Reshaping a minibinder against a Calditrichota response regulator

The target was a response regulator from Calditrichota, possibly a single domain of it: MAKILIVEDEGAQRMLYEAEIADMGHQVILAKDGVEAVDLVRKQKPELVILDLMMPRMHGLEALKKVLGMNPNMPVIIHTAYSHYKDDFMSWAAEEYIVKSSDLGELKNAIKRVLAGRAKSAGGRGRR

The starting binder was a three-helix miniprotein of 64 residues: DEEEYLEAFEEFQRYVADALDNGENPVEAAIEFADEWIEENGGAAEEVLDNLVEIARIKWDAKQ

Structure prediction before any mutation:
Amino acid sequence: MAKILIVEDEGAQRMLYEAEIADMGHQVILAKDGVEAVDLVRKQKPELVILDLMMPRMHGLEALKKVLGMNPNMPVIIHTAYSHYKDDFMSWAAEEYIVKSSDLGELKNAIKRVLAGRAKSAGGRGRR
Amino acid sequence: DEEEYLEAFEEFQRYVADALDNGENPVEAAIEFADEWIEENGGAAEEVLDNLVEIARIKWDAKQ
């Protein structure tokens, strides 16, 4: 179980992703834009942020910059309709880059991979 | 102007990805691209490019 922040401006998509991710057993926090996202990261310290770059006028980039400025090691999954080559800069900068589709399986698999990687790092650091 | 933002974003990504592939400093490449773009095209995309440069700096520093 992890606390996951979803940043998505489209209300129906936001609710769909919340329902699907909560069904995986996670606590979901919702933001409709970058201003809300920054506030929630500060106040609730989510373990993972899922963020759409294509919020109006590329404001997703500003939100990403601010989230990473607060915690450079914050795991971020970019989940966006904007497609590009997998070797682009954003694929290097984010933990995962997932193009939106009608099948949420790819997003769910990325969540599992990212959280599994965090568990390994936490265990390695403090070996329990 | 929105098309210019997207064009700057796409070109930035390719330029810096090429630098990463060549083992070059992505922050230096990001700054070089942003400065050259603004010189050639003006400041319309400056906010997008500034955000991208800062993202590159944050991630590069964290990966060191």
């Amino acid at each position: 179980m992890a606390k996951i922040l979803i940043v998505e401006d489209e209300g129906a998509q936001r609710m769909l992703y919340e329902a699907e991710i909560a069904d995986m057993g996670h606590q979901v926090i919702l933001a409709k834009d970058g201003v809300e996202a920054v506030d929630l990261v500060r106040k609730q310290k989510p373990e993972l942020v899922i963020l759409d770059l294509m919020m109006p006028r590329m404001h997703g980039l500003e939100a990403l910059k601010k989230v990473l400025g607060m915690n450079p090691n914050m795991p971020v999954i970019i989940h966006t309709a904007y497609s590009h080559y997998k070797d682009d800069f954003m694929s290097w900068a984010a933990e995962e880059y997932i193009v939106k589709s009608s099948d949420l399986g790819e997003l769910k698999n990325a969540i599992k991979r990212v959280l599994a990687g965090r568990a390994k790092s936490a265990g390695g650091r403090g070996r329990r | 102007d929105e098309e210019e933002y997207l064009e700057a974003f796409e070109e930035f990504q390719r330029y810096v990805a090429d630098a990463l592939d060549n083992g070059e400093n992505p922050v230096e490449a990001a700054i070089e691209f942003a400065d050259e773009w603004i010189e050639e095209n003006g400041g319309a995309a400056e906010e997008v490019l500034d955000n991208l440069v800062e993202i590159a700096r944050i991630k590069w520093d964290a990966k060191q």

The site was a largely hydrophobic surface. The target's Leu61, Leu64 and Leu68 lined one side and its Phe89, Met90 and Trp92 the other, with Glu62, Lys65 and Asp88 adding charge. From the binder's first helix, Phe9 lay against target Leu61 and Met90, and Gln13 hydrogen bonded to the Met90 backbone. From its third helix, Asn51 bonded to target Lys65, and Lys59 to the backbone of target Pro72. Both helices touched the target's Phe89.

Binding was never measured, and all structures and effects described here came from a computational model. Each design was made from the best one so far, the parent, and compared with it.

With Q13Y and N51Y, predicted binding weakened. The binder's Tyr13 hydrogen bonded to target Asp88 but gave up Met90 altogether, while Tyr51 reached target Leu61 and lost the bond to Lys65. Either lost bond could have mattered, and the starting sequence remained the parent.

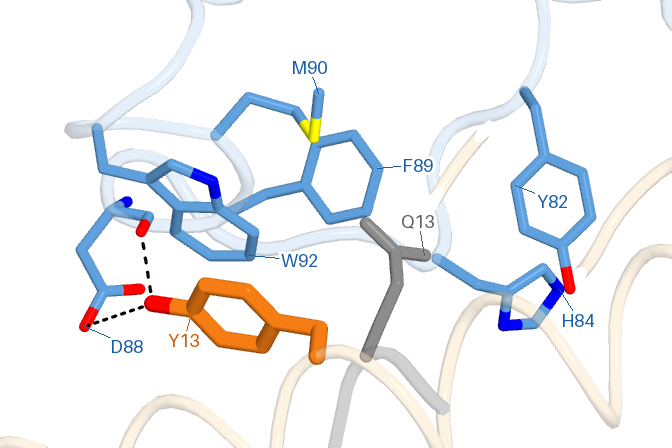
The Q13Y swap, with the old side chain in gray, the new one in orange, and target residues including Asp88, Phe89 and Met90 in blue. These views use one predicted model apiece and draw its polar contacts as dashes; the discussion ignores those that don't recur across predictions.

With F12W, N51D and K59M in place, the binder underperformed the parent in the model. Its Asp51 formed a salt bridge with target Lys65, but Trp12 came away from target Phe89, and Met59 had no amine to offer the target's Pro72 backbone. Packing around target Trp92 also thinned, so the losses seemed to outweigh the new charge pair.

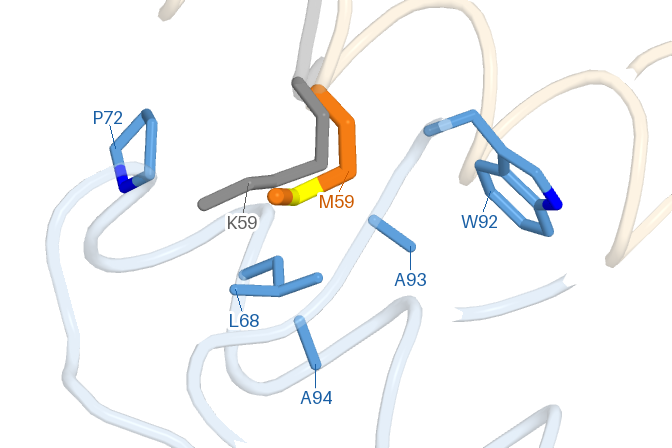
K59M beside the target's Leu68, Pro72, Trp92 and Ala93.

Carrying E10M and L52W, the binder was predicted to bind worse than the parent. Its Met10 lost the hydrogen bond to target Tyr82. Its Trp52 reached further, to target Leu53 and Met90, but binder Phe9 left target Leu61 and Tyr82, perhaps crowded by the indole.

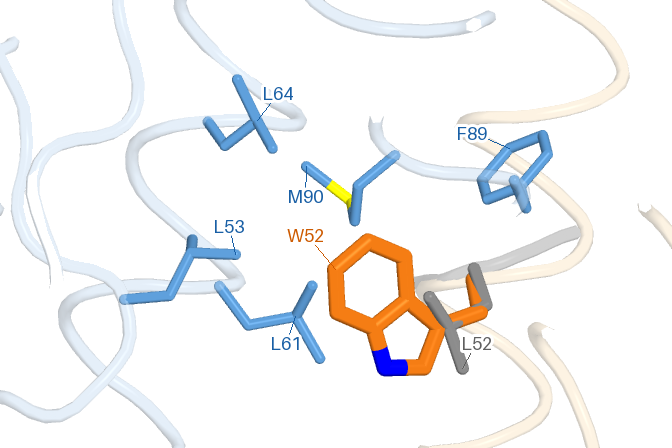
L52W among the target's Leu53, Leu61, Phe89 and Met90.

The computed effect of Q13H and V16W on binding was neutral. The binder's His13 still bonded to the target backbone, now at Phe89 instead of Met90. Its Trp16 picked up target Trp92 just as its Leu20 lost that contact, which looked like an even trade. Neither swap was kept.

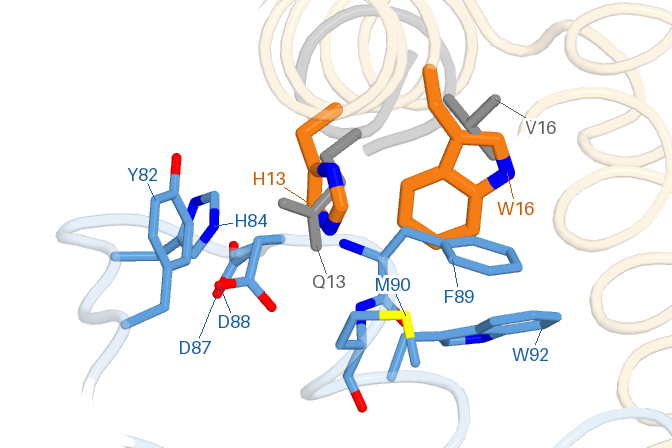
Q13H and V16W with the target's Asp88, Phe89, Met90 and Trp92.

Introducing Q13L and N51R sharply lowered the binder's predicted affinity. The model could not place the binder reliably, so there were no new contacts to interpret. On chemical grounds, leucine could not have made glutamine's side-chain hydrogen bond, and arginine might have repelled target Lys65.

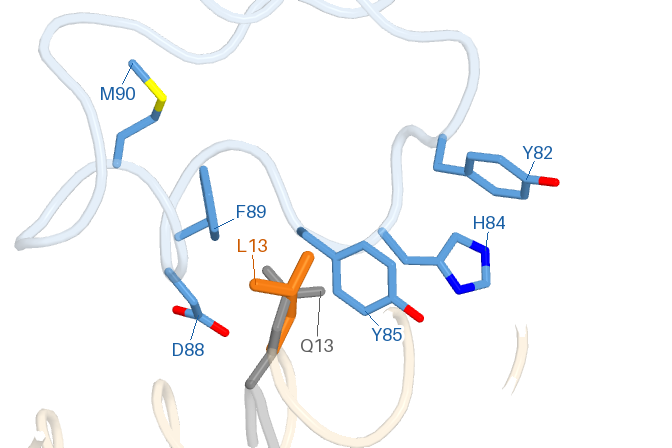
Q13L with the target's Asp88, Phe89 and Met90.

In terms of modelled binding, N22K with A56V was neither a gain nor a loss. Binder position 22 stayed clear of the target, and Val56 rested on target Phe89 as the alanine had. There seemed to be room for a little more bulk, but the parent stood.

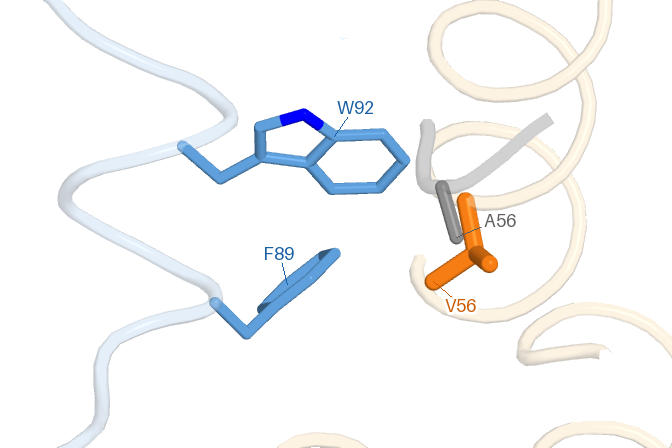
A56V next to the target's Phe89 and Trp92.

With Q13N and A17G, predicted binding improved. The binder's shorter Asn13 kept the bond to the target's Met90 backbone and added a main-chain to main-chain bond with Phe89, while Gly17 only grazed target Asp88 and Phe89. Trimming two side chains a turn apart may have let the helix settle closer. This design became the parent.

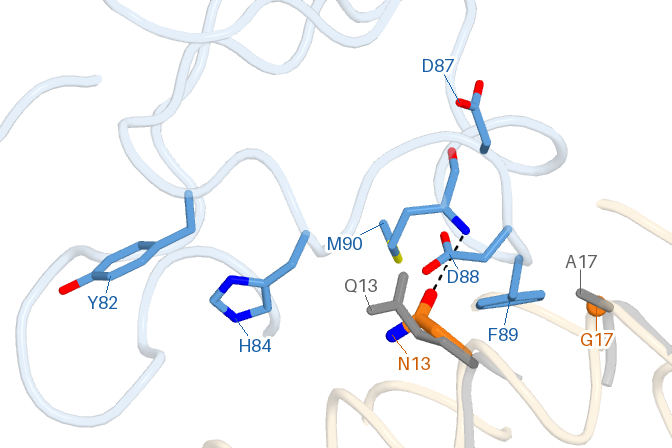
Q13N and A17G along the target's Asp87, Asp88, Phe89 and Met90.

With L52Y and E54K in place, the binder fell far short of the parent in the prediction. Both residues kept their partners, so the contacts explained little. Plausibly, Tyr52 put a hydroxyl in the greasy space by target Leu61 and Phe89, and Lys54 brought a like charge to target Lys65.

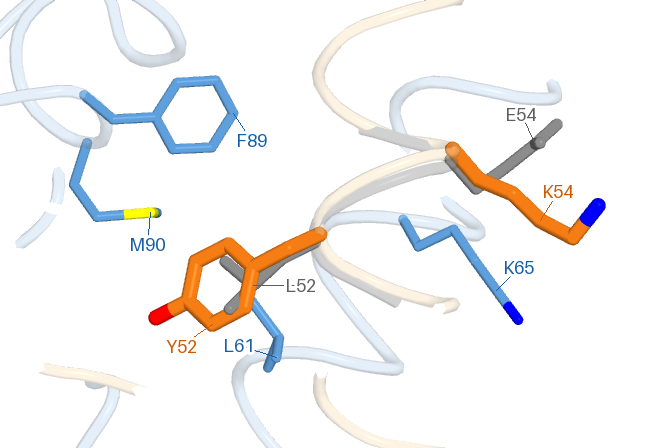
L52Y and E54K with the target's Leu61, Lys65 and Phe89.

Carrying G17N, A56Y and K59M, the binder was expected to bind worse than the parent. Its Asn17 bonded to target Asp88 and its Tyr56 reached target Trp92, but Met59 again dropped the bond to target Pro72. The binder's Phe9 and Phe12 also lost hydrophobic partners, as though the added bulk had shifted the first helix.

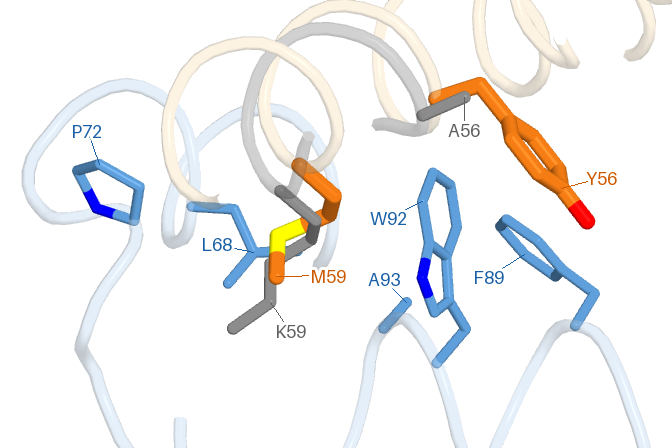
K59M and A56Y with the target's Leu68, Pro72, Phe89 and Trp92.

The predicted effect of F9Y and P26Y on binding was negative. The binder's Tyr9 kept most of the phenylalanine's partners, and Tyr26 added target Phe89. Although new hydrogen bonds appeared elsewhere, the binder's Leu52, Lys59 and Trp60 each lost some packing. A looser third helix or the cost of burying a hydroxyl could have been responsible.

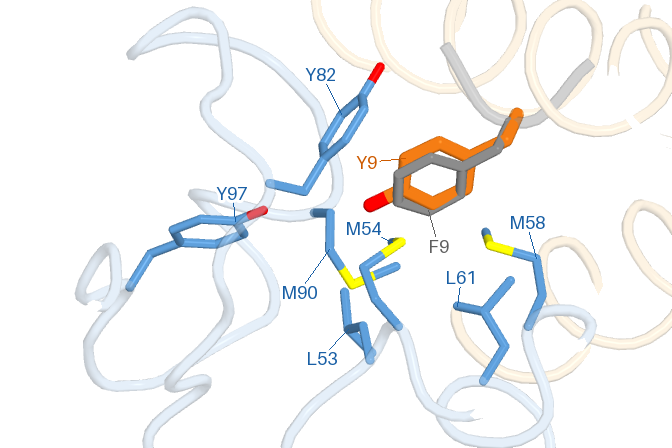
F9Y among the target's Leu53, Met58, Leu61, Tyr82 and Met90.

Introducing N13F and K59E greatly lowered the computed affinity. The binder's Phe13 touched only target Phe89 and made neither of asparagine's backbone bonds, while Glu59 lost target Ala93 and the bond to Pro72. Both helices thus gave up their ties to the target's main chain at once, which may explain the size of the drop.

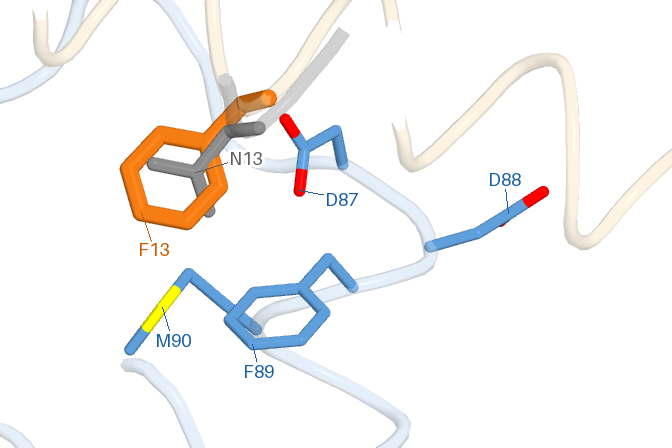
N13F with the target's Asp87, Asp88, Phe89 and Met90.

In terms of predicted binding, N51D with D61E was no different from the parent, and was not kept. The binder's Asp51 exchanged a hydrogen bond to target Lys65 for a salt bridge, and its Glu61 stayed off the interface. Such a charge pair often barely repays the cost of shedding water.

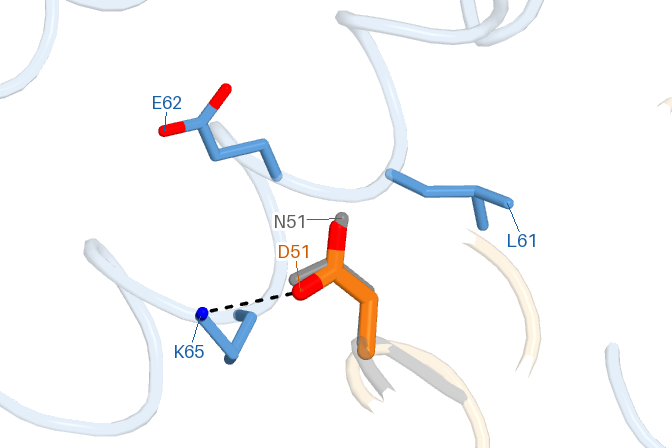
N51D beside the target's Leu61, Glu62 and Lys65.

With D1S and Y5D, modelled binding improved. The binder lost the packing of Tyr5 on target Met58, and Ser1 and Asp5 merely brushed target Arg57, while binder Phe9 and Glu10 regained target Tyr82. Moving the negative charge may have suited that arginine, but the contacts gave no clear explanation. Both swaps were carried forward.

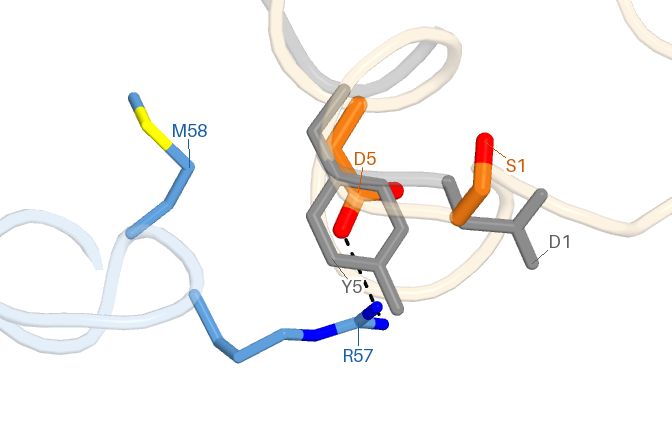
Y5D and D1S with the target's Arg57 and Met58.

With E2I, L6V and A56L in place, the binder was predicted to underperform the parent. Its Val6 gained target Tyr82 and Tyr85, but position 56 moved from target Phe89 to Trp92. Binder Val16 also left Phe89, and Asn13 lost its bond to target Met90, suggesting that packing at the edge could not make up for a disturbed centre.

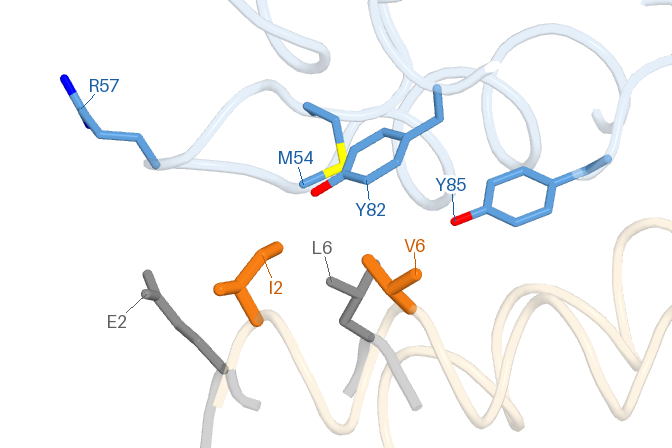
L6V and E2I with the target's Met54, Arg57, Tyr82 and Tyr85.

Carrying L20I, A44D and N51I, the binder bound better than the parent in the model. Its Ile20 kept target Trp92 but not Phe89, and Asp44 lay in a loop with no lasting target contact. Its Ile51 lost the hydrogen bond to target Lys65 yet still packed against Leu61, Glu62 and Lys65, whose aliphatic parts may have suited it. No swap could be credited alone, and all three passed into the new parent.

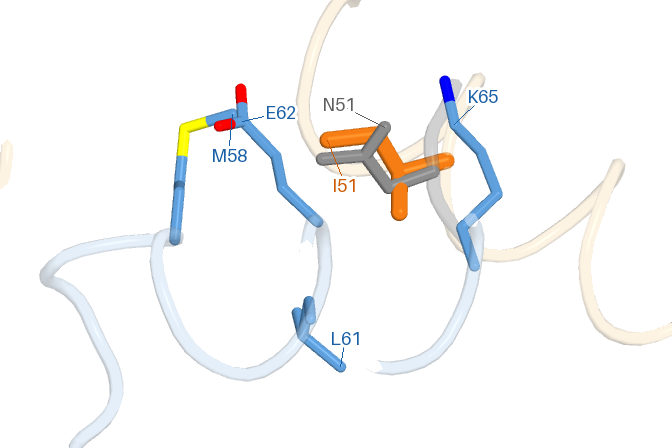
N51I with the target's Met58, Leu61, Glu62 and Lys65.

The modelled effect of E2L, G17Y and W60M on binding was negative. Binder position 2 moved from target Pro56 to Arg57, and Met60 kept little of the tryptophan's contact with target Trp92. The binder's Tyr17 lay on target Asp87 and Asp88 while Asn13 lost its packing on Met90, so the ring may have propped the helix away.

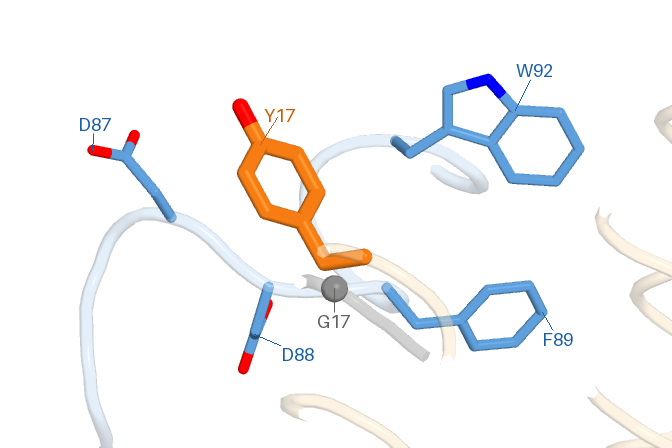
G17Y near the target's Asp87, Asp88 and Phe89.

Introducing L52V and A56K lowered the predicted affinity steeply. Both binder residues left target Phe89 for Trp92, and Asn13 lost both bonds to the target backbone. Shrinking one side chain and putting a charge on its neighbour probably spoiled the hydrophobic seat for Phe89.

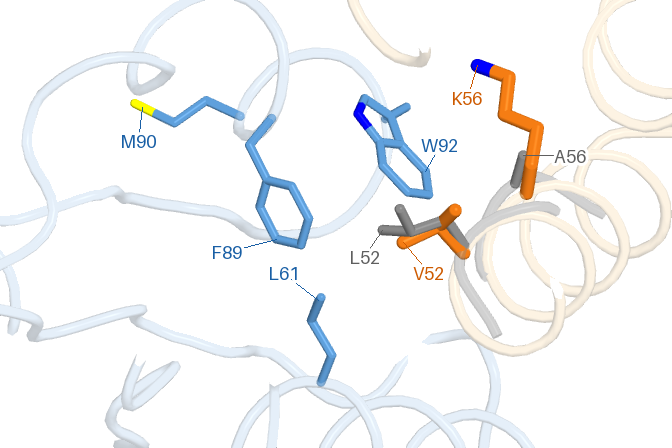
L52V and A56K with the target's Leu61, Phe89, Met90 and Trp92.

In terms of computed binding, D18R with A30G was neither a gain nor a loss. Neither binder position held on to the target before or after, and the only contact gained was between Asn13 and target Phe89. The parent was retained.

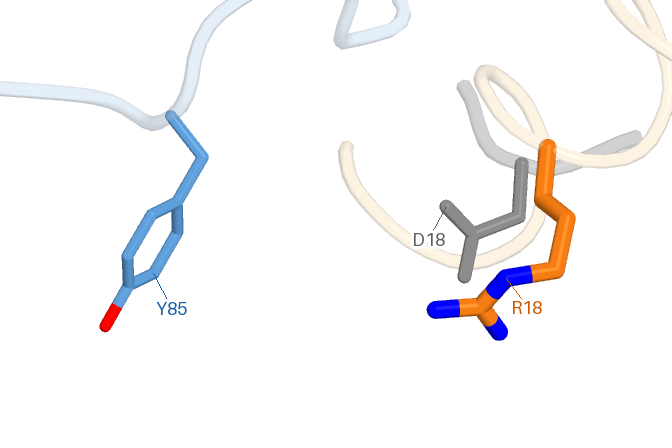
D18R with the target's Tyr85.

With G17M and D21H, predicted binding weakened. The binder's His21 removed a like charge near target Asp87, and Met17 packed against target Asp88 and Phe89. However, binder Asn13 lost its main-chain bond to Phe89 and its packing on Met90, again suggesting that bulk at position 17 hindered a close approach.

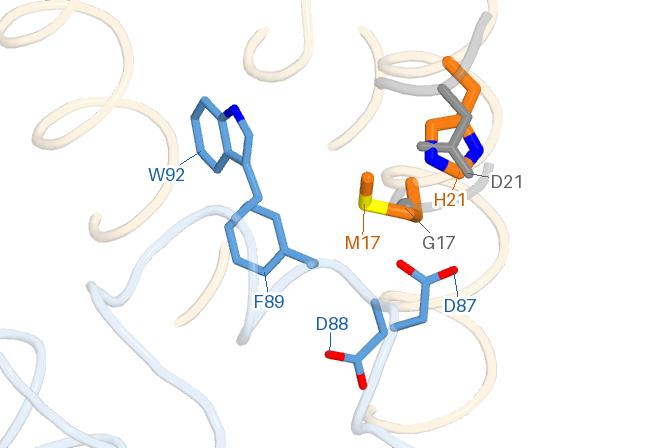
G17M and D21H with the target's Asp87, Asp88, Phe89 and Trp92.

The best design overall carried D1S, Y5D, Q13N, A17G, L20I, A44D and N51I. It was predicted to bind far better than the start, with a confidently modelled interface, and had this sequence: SEEEDLEAFEEFNRYVGDAIDNGENPVEAAIEFADEWIEENGGDAEEVLDILVEIARIKWDAKQ

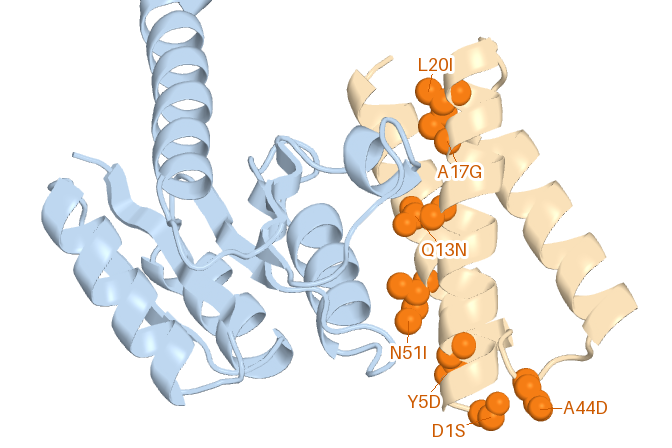
The final complex, with the target in pale blue, the binder in pale orange, and side chains that differ from the start as orange spheres.

The predictions favored a binder that surrounded the target's Phe89 and Trp92 with hydrophobic groups while hydrogen bonding to its exposed backbone. The binder's Phe12, Val16, Leu52, Ile55 and Ala56 enclosed the phenylalanine, its Ile20, Pro26 and Trp60 covered the tryptophan, and its Phe9 spanned target Leu61 and Met90. The backbone bonds were best served by a short, polar asparagine at binder position 13, paired with glycine at 17, and by lysine at 59. Isoleucine suited position 51, where a salt bridge brought no evident gain.

The model disfavored designs with leucine, phenylalanine or tyrosine at binder position 13, larger residues at 17, any tested replacement of Leu52 or Lys59, or anything tried beyond the size of valine at 56. Because swaps always came in groups, these were recurring patterns rather than isolated effects. The main thing to avoid was adding contacts at the expense of the backbone hydrogen bonds or the fit around the target's Phe89.